The starting design is a nanobody directed at a response regulator receiver protein from Cytophagales, whose sequence here may be a single domain. It sits against a helical face of the target, with CDR2 and nearby framework residues covering a hydrophobic patch and CDR3 reaching into the adjoining loops. All structures and binding effects described here are model predictions, not experimental results.

Target: MDSNESLSIFIVDDDLFCQNLYEQFIRNLGYTNITLFSDGQECLNRLTDQPDVILLDYRMEPLDGLDVLRKIKRFNPDIYLVVISGQDDLQVAVDALKYGAFDYIIKGQNDFEKIESVLKKIQNVMALLQQRPRGRWQKLLTMLGAI

Starting nanobody: QVQLQESGGGLVMTGGSLRLSCAVSGRTSSVNTVAWFRQAPGKEREFVSGMVLYVDITYSADSVKDRFTISRDKTKNTVYLQMNSLKPEDTAVYYCAANGRDTLGSYSGSKFFDYWGQGTQVTVSS

Residues are numbered sequentially along each chain, without an antibody numbering scheme. The target's hydrophobic patch comprises F17, L21, F25 and F112. The binder covers it with framework F47 and A61, CDR2 residues V52, Y54, V55, I57 and Y59, and CDR3 residues Y107 and S108. Binder L104 lies against target D88, I106 and Q109. Hydrogen bonds join binder Y54 and Y107 to target D111, and the backbone of binder T58 to target Q24.

Each round makes substitutions in the best binder so far, called the parent, and is judged against it.

## Round 1: Y59L/Y107R

Binder Y59 rests on target F17 and L21, while Y107 packs against target L21 and F112 and hydrogen-bonds to D111. With Y59L/Y107R in place, the binder is predicted to underperform the parent.

The variant has no reliable pose. Arginine might seem a good partner for an aspartate, but it also brings a charge to the hydrophobic patch. Losing either aromatic ring could be responsible, and the starting design remains the parent.

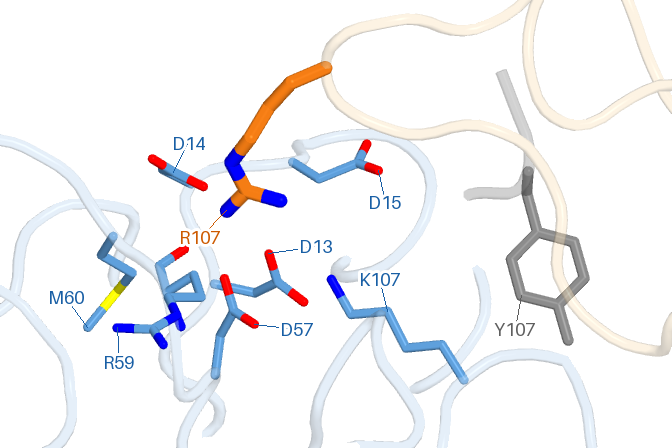
Y107R overlaid on the parent's pose near target D13, D14, D15 and D57, with the old side chain gray, the new one orange and target residues blue. Throughout, dashed lines are the polar contacts of just the one model drawn; the description keeps to bonds found in a majority of the models.

## Round 2: Y54S/I57F

Binder Y54 hydrogen-bonds to target D111 and leans on target F112, and I57 lies across target L21, Q24 and F25. In the Y54S/I57F variant, predicted recognition of the target is better.

S54 gives up the hydrogen bond and only grazes target F112. F57 leaves target F25 but spreads over F17, N20, L21 and Q24. Binder V52 and Y107 gain contact with target F17, and Y59 moves from target L21 to N20. Broader packing around F17 may outweigh the lost bond, though neither substitution is tested alone. This variant becomes the parent.

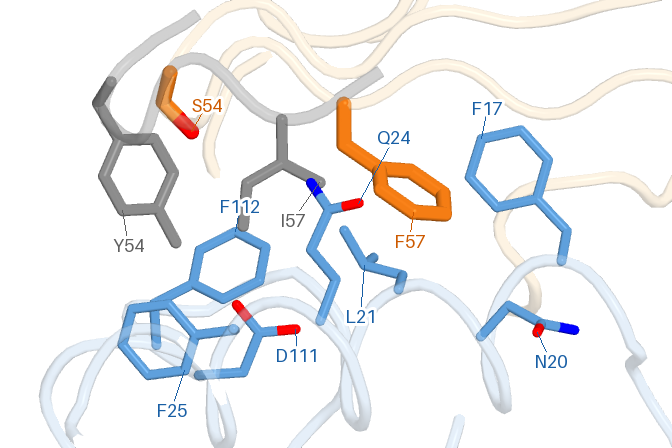
I57F and Y54S with target F17, N20, L21, Q24, F25, D111 and F112.

## Round 3: F57N/D102K

Binder F57 covers target F17, N20, L21 and Q24, while D102 in CDR3 only brushes target Q109. F57N/D102K is likely a major setback for predicted binding.

No dependable pose emerges. A small polar amide is probably a poor cover for the hydrophobic patch, although the charge reversal at 102 may contribute. The parent is kept.

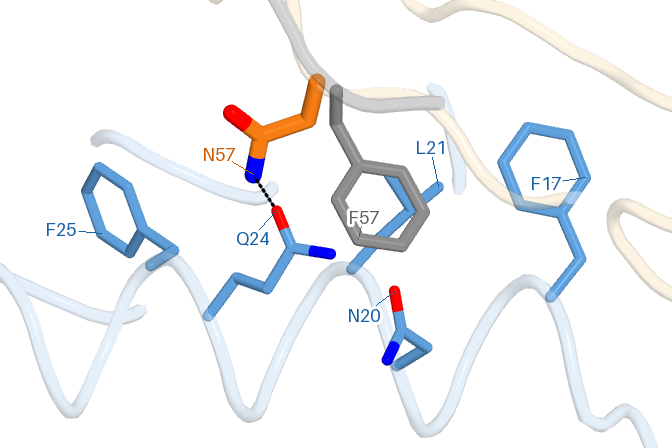
F57N with target F17, N20, L21, Q24 and F25.

## Round 4: F57M/L104A

Binder F57 again starts on target F17, N20, L21 and Q24, and L104 lies against the target loop at Q87 and D88. The predicted binding outlook for F57M/L104A is strongly positive.

M57 reaches target L21, Q24, F25 and F112, while A104 keeps only target Q87. Binder V55 regains target F25, Y59 returns from target N20 to L21, and the backbone of D102 gains a hydrogen bond to target Q109. Binder V52 loses target F17, and Y107 loses a backbone bond to target D15.

Flexible methionine seems to fit between the two target helices, and alanine may let CDR3 settle against the polar loop. The credit cannot be divided, and both substitutions enter the new parent.

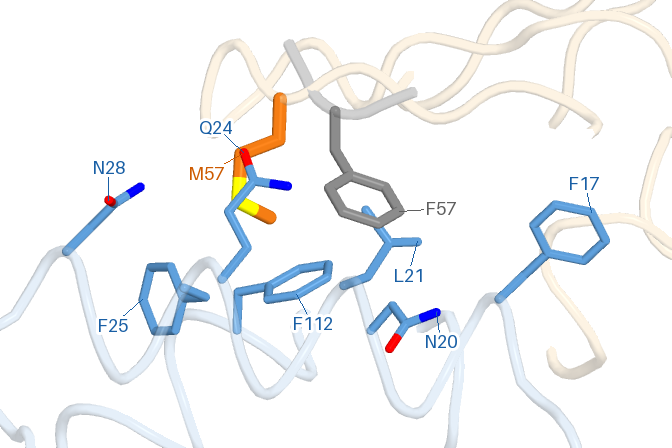
F57M with target F17, L21, Q24, F25 and F112.

## Round 5: V52G/G105F

Binder V52 packs against target L21 and F112, and G105 forms a backbone-to-backbone hydrogen bond with target K107. With V52G/G105F in place, the modelled binder falls far short of the parent.

The pose shifts. G52 makes only glancing contacts, while F105 bonds to the backbone of target G86 and lies against K107 and G108. Contacts appear elsewhere, including binder T33 with target F17, but M57 loses target L21 and F112, and Y59 also loses L21. New contacts at the edges apparently cannot make up for a loosened hydrophobic center. The parent stands.

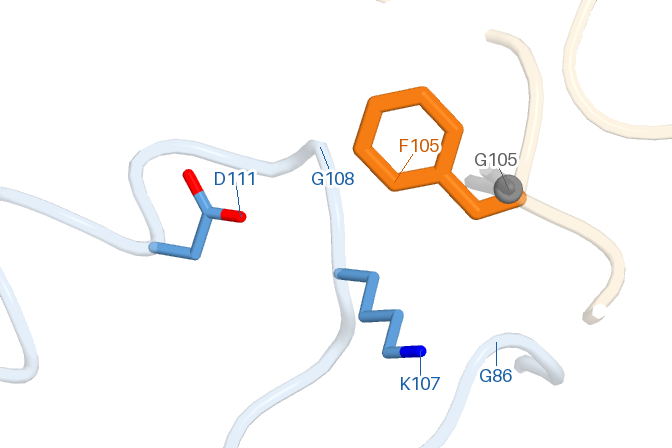
G105F with target G86, K107, G108 and D111.

## Round 6: T58V/S108A

Binder T58 is only lightly in contact with target L21 and Q24, and S108 sits against target F17. The T58V/S108A variant is predicted to recognize the target better.

V58 and A108 keep the same partners, and binder A104 gains contact with target Q109. These contacts do little to explain the gain. Both substitutions remove a hydroxyl, which may lower the cost of excluding water beside the hydrophobic patch. The pair is carried forward.

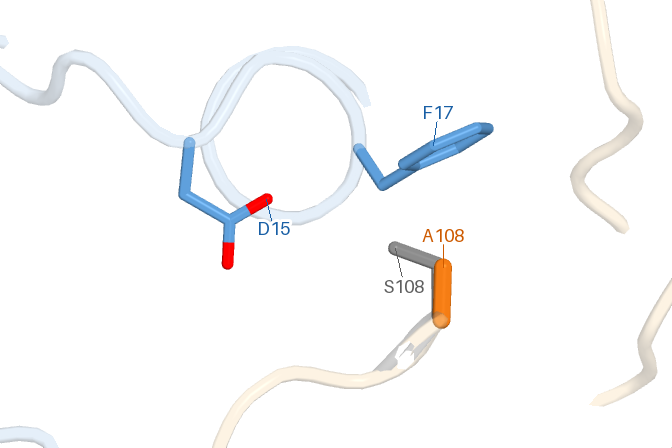
S108A with target D15 and F17.

## Round 7: R101V/Y107D

Binder R101 skims target G108 and Q109. Y107 packs against target L21, G108, D111 and F112, and hydrogen-bonds to D111. R101V/Y107D is likely a severe setback for modelled binding.

The variant cannot be placed with confidence. Aspartate removes the ring and would put a negative charge near target D111, a plausible double penalty, though R101V may also matter. Neither is kept.

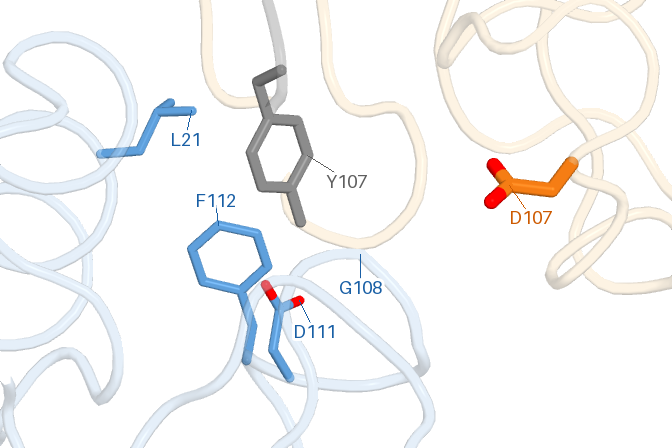
Y107D overlaid on the parent's pose with target L21, G108, D111 and F112.

## Round 8: M57S/A104L

Binder M57 spans target L21, Q24, F25 and F112, and A104 touches target Q87 and Q109. For M57S/A104L, the computed binding outlook is strongly negative.

There is no trustworthy pose to inspect. Leucine at 104 was accommodated in earlier parents, so suspicion falls more on serine, which is too short and polar to fill methionine's place. The parent is unchanged.

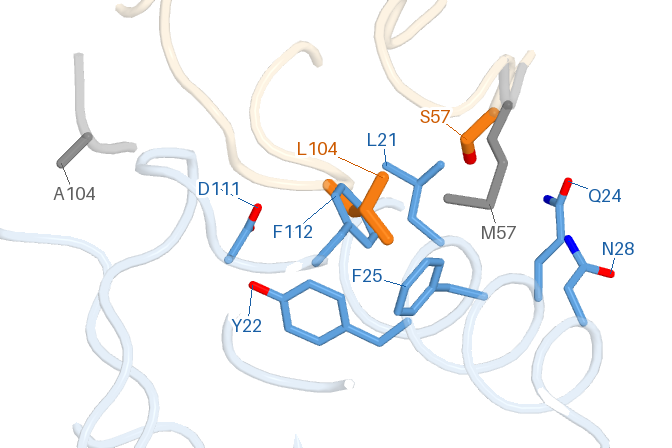
M57S and A104L overlaid on the parent's pose, with target L21, Q24, F25 and F112.

## Round 9: R101Q/Y107N

Binder R101 lies at the fringe of target G108 and Q109, while Y107 combines packing on target L21 and F112 with its bond to D111. With R101Q/Y107N in place, the binder is expected to do far worse than the parent.

The pose is again uncertain. Asparagine is neutral and can donate hydrogen bonds, so charge repulsion alone cannot explain the results at 107. Loss of tyrosine's ring and reach fits the arginine, aspartate and asparagine variants alike, although each carries a second substitution. The parent is retained.

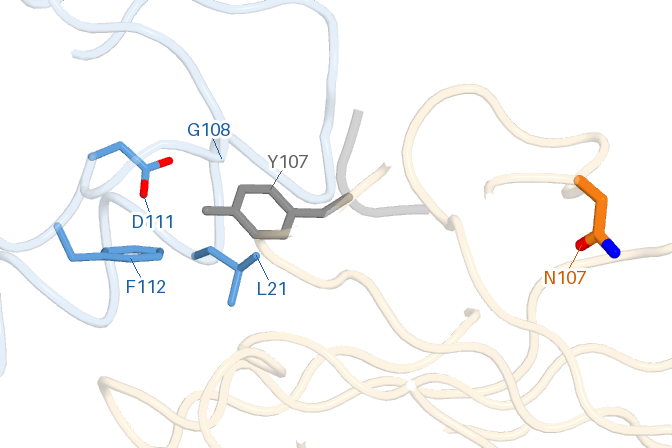
Y107N overlaid on the parent's pose with target L21, G108, D111 and F112.

## Round 10: M57S/V58T

Binder M57 fills the space among target L21, Q24, F25 and F112, while its neighbor V58 just grazes L21 and Q24. In the M57S/V58T variant, predicted recognition is far poorer.

No convincing pose is found. Threonine at 58 was compatible with earlier poses, and M57S is shared with round 8, which strengthens the inference that 57 needs a substantial nonpolar side chain. Both substitutions are dropped.

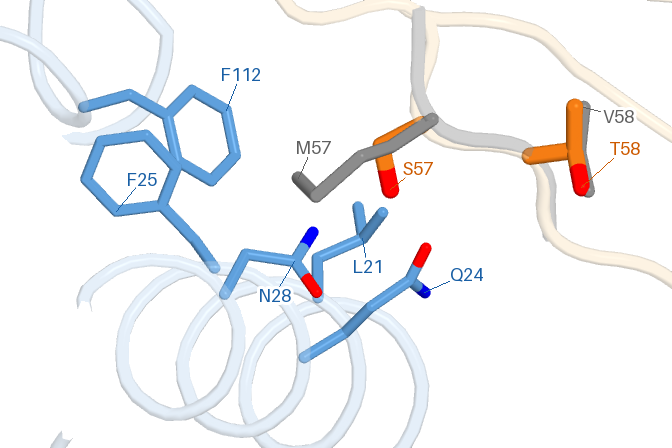
M57S and V58T overlaid on the parent's pose with target L21, Q24, F25, N28 and F112.

## Round 11: V55F/G105W

Binder V55 packs against target F25 and F112, and G105 makes backbone hydrogen bonds with target G86 and K107. V55F/G105W is predicted to be a large step backward.

The variant has no well-defined pose. Glycine allows a close approach between backbones that tryptophan would probably obstruct, and phenylalanine may also crowd the site at 55. The parent stays.

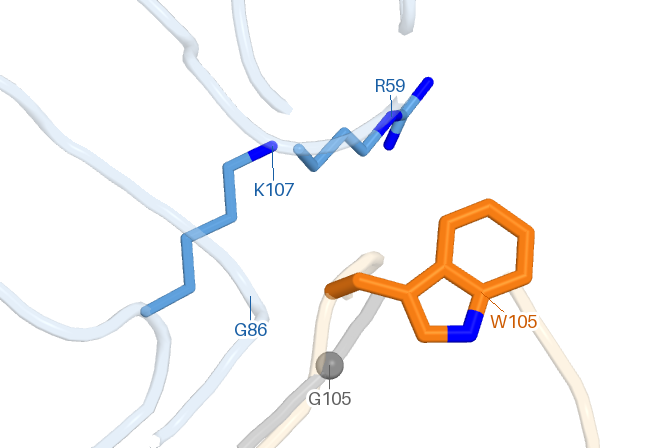
G105W with target R59, G86 and K107.

## Round 12: M57V/A108S

Binder M57 contacts target L21, Q24, F25 and F112, and A108 rests on target F17. The predicted binding outlook for M57V/A108S is very unfavorable.

V57 holds target L21 and Q24 but no longer reaches F25 or F112. S108 still touches target F17, and the backbone of binder V58 gains a bond to target Q24. Length therefore seems to matter at 57 as well as hydrophobicity, though the restored hydroxyl at 108 may share the blame. The variant is set aside.

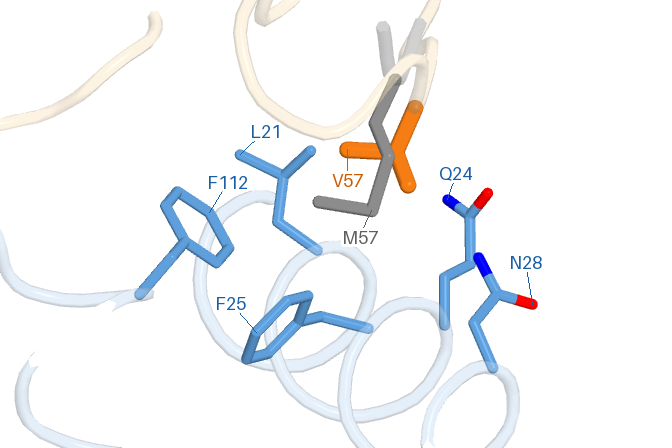
M57V with target L21, Q24, F25, N28 and F112.

## Round 13: V52M/M57Y

Binder V52 and M57 both pack against target L21 and F112, and M57 also meets target Q24 and F25. With V52M/M57Y in place, the binder is predicted to trail the parent by a wide margin.

No reliable pose results. Two larger side chains may overfill the space they share. Phenylalanine was accommodated at 57 in round 2, so a ring as such is not ruled out. The parent is kept.

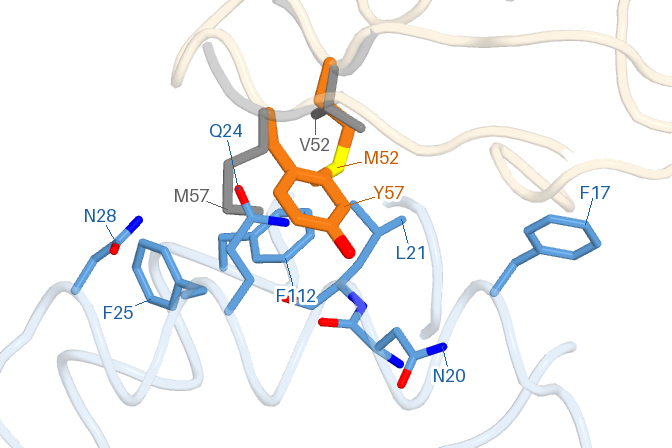
M57Y and V52M overlaid on the parent's pose with target F17, L21, Q24, F25 and F112.

## Round 14: Y59V/S106K

Binder Y59 covers target F17 and L21, and S106 hydrogen-bonds to target D15. In the Y59V/S106K variant, modelled recognition is much poorer.

The pose is unresolved. Valine, like leucine in round 1, lacks tyrosine's broad face. Lysine complements D15 in charge but may be too long for serine's place. Either could explain the loss, and neither is kept.

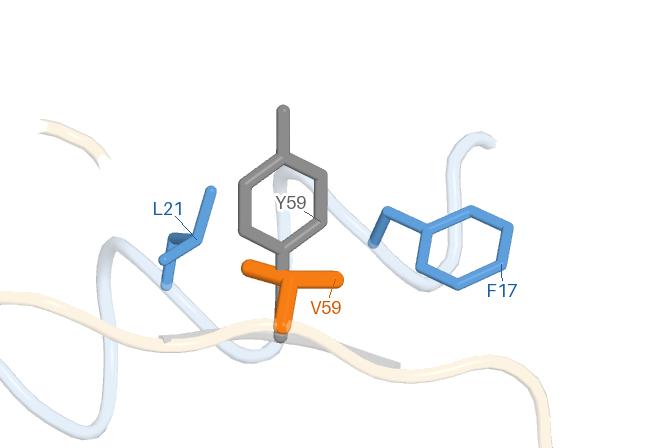
Y59V overlaid on the parent's pose with target F17 and L21.

## Round 15: N32K/G105V

Binder N32 in CDR1 has no consistent target contact, while G105 bonds to the backbones of target G86 and K107. N32K/G105V is likely a major setback for predicted binding.

K32 only brushes target G108. V105 loses both backbone bonds, and nearby, binder D102 and A104 lose target Q109 and Y107 loses target G108. The branched side chain probably pushes CDR3 away from the target loops. The parent stands.

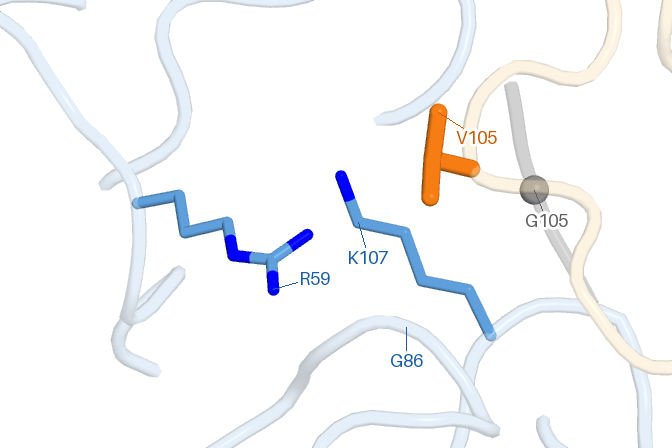
G105V with target R59, G86 and K107.

## Round 16: G105Y/A108G

Binder G105 links to the backbones of target G86 and K107, and the methyl group of A108 meets target F17. For G105Y/A108G, the expected effect on binding is strongly negative.

Y105 forms neither backbone bond, and the new glycine at 108 scarcely reaches target F17. Binder Y107 gains contacts with target D15 and C18, but M57 loses target F112, and D102 and A104 lose target Q109. Bulk at 105 again seems to unseat CDR3, perhaps compounded by the missing methyl group. The parent is unchanged.

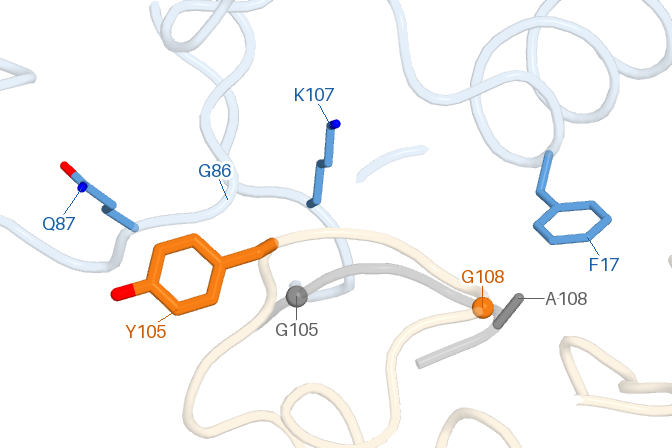
G105Y and A108G with target F17, G86, Q87 and K107.

## Round 17: G105V/S106E

Binder G105 and S106 form adjacent hydrogen bonds, the first with the backbones of target G86 and K107 and the second with target D15. With G105V/S106E in place, the binder is predicted to fall far below the parent.

No credible pose is obtained. Valine probably obstructs the backbone approach as in round 15, and glutamate would place a longer, like-charged side chain near target D15. The parent is retained.

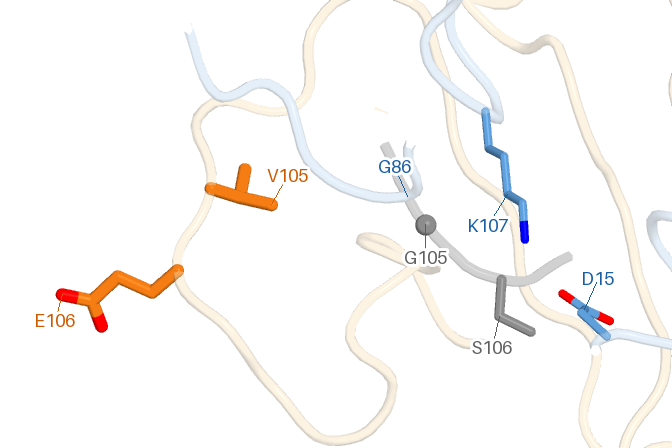
G105V and S106E overlaid on the parent's pose with target D15, G86 and K107.

## The resulting design

The best design is the round 6 variant, which carries Y54S/I57M/T58V/L104A/S108A relative to the start. It is predicted to bind far better than the starting nanobody, with a confidently modelled interface.

Final nanobody: QVQLQESGGGLVMTGGSLRLSCAVSGRTSSVNTVAWFRQAPGKEREFVSGMVLSVDMVYSADSVKDRFTISRDKTKNTVYLQMNSLKPEDTAVYYCAANGRDTAGSYAGSKFFDYWGQGTQVTVSS

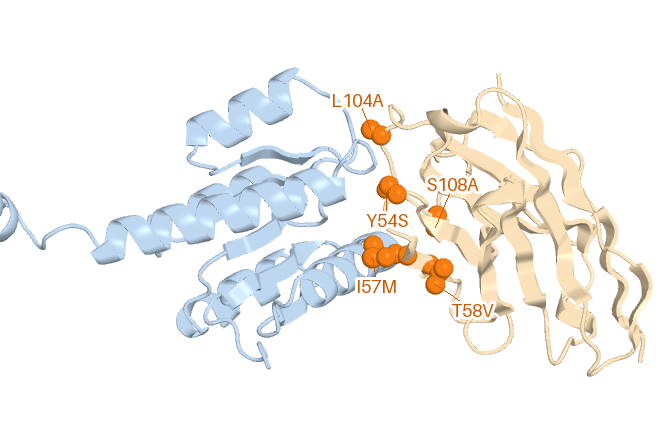
The whole final complex, with the target pale blue, the binder pale orange and side chains that differ from the start as orange spheres.

The predictions favor close nonpolar coverage of target F17, L21, F25 and F112. At binder position 57 they favor methionine, which is long and flexible enough to reach both helices, with compact valines at 52 and 55. Binder F47, Y59 and A108 cover target F17, while Y107 supplies both a ring for the patch and a hydrogen bond to target D111.

Against the target loops, the predictions favor small binder residues: alanine at 104, glycine at 105 for backbone bonds to target G86 and K107, and serine at 106 for target D15. The backbone of binder D102 bonds to target Q109, and the binder's own F112 rests on target G108.

Because substitutions came in pairs, these preferences are inferences. They argue against short or polar residues at binder position 57, removing the rings at 59 or 107, changing the size of 52, adding bulk at 55 or 105, and placing long charged side chains at 106.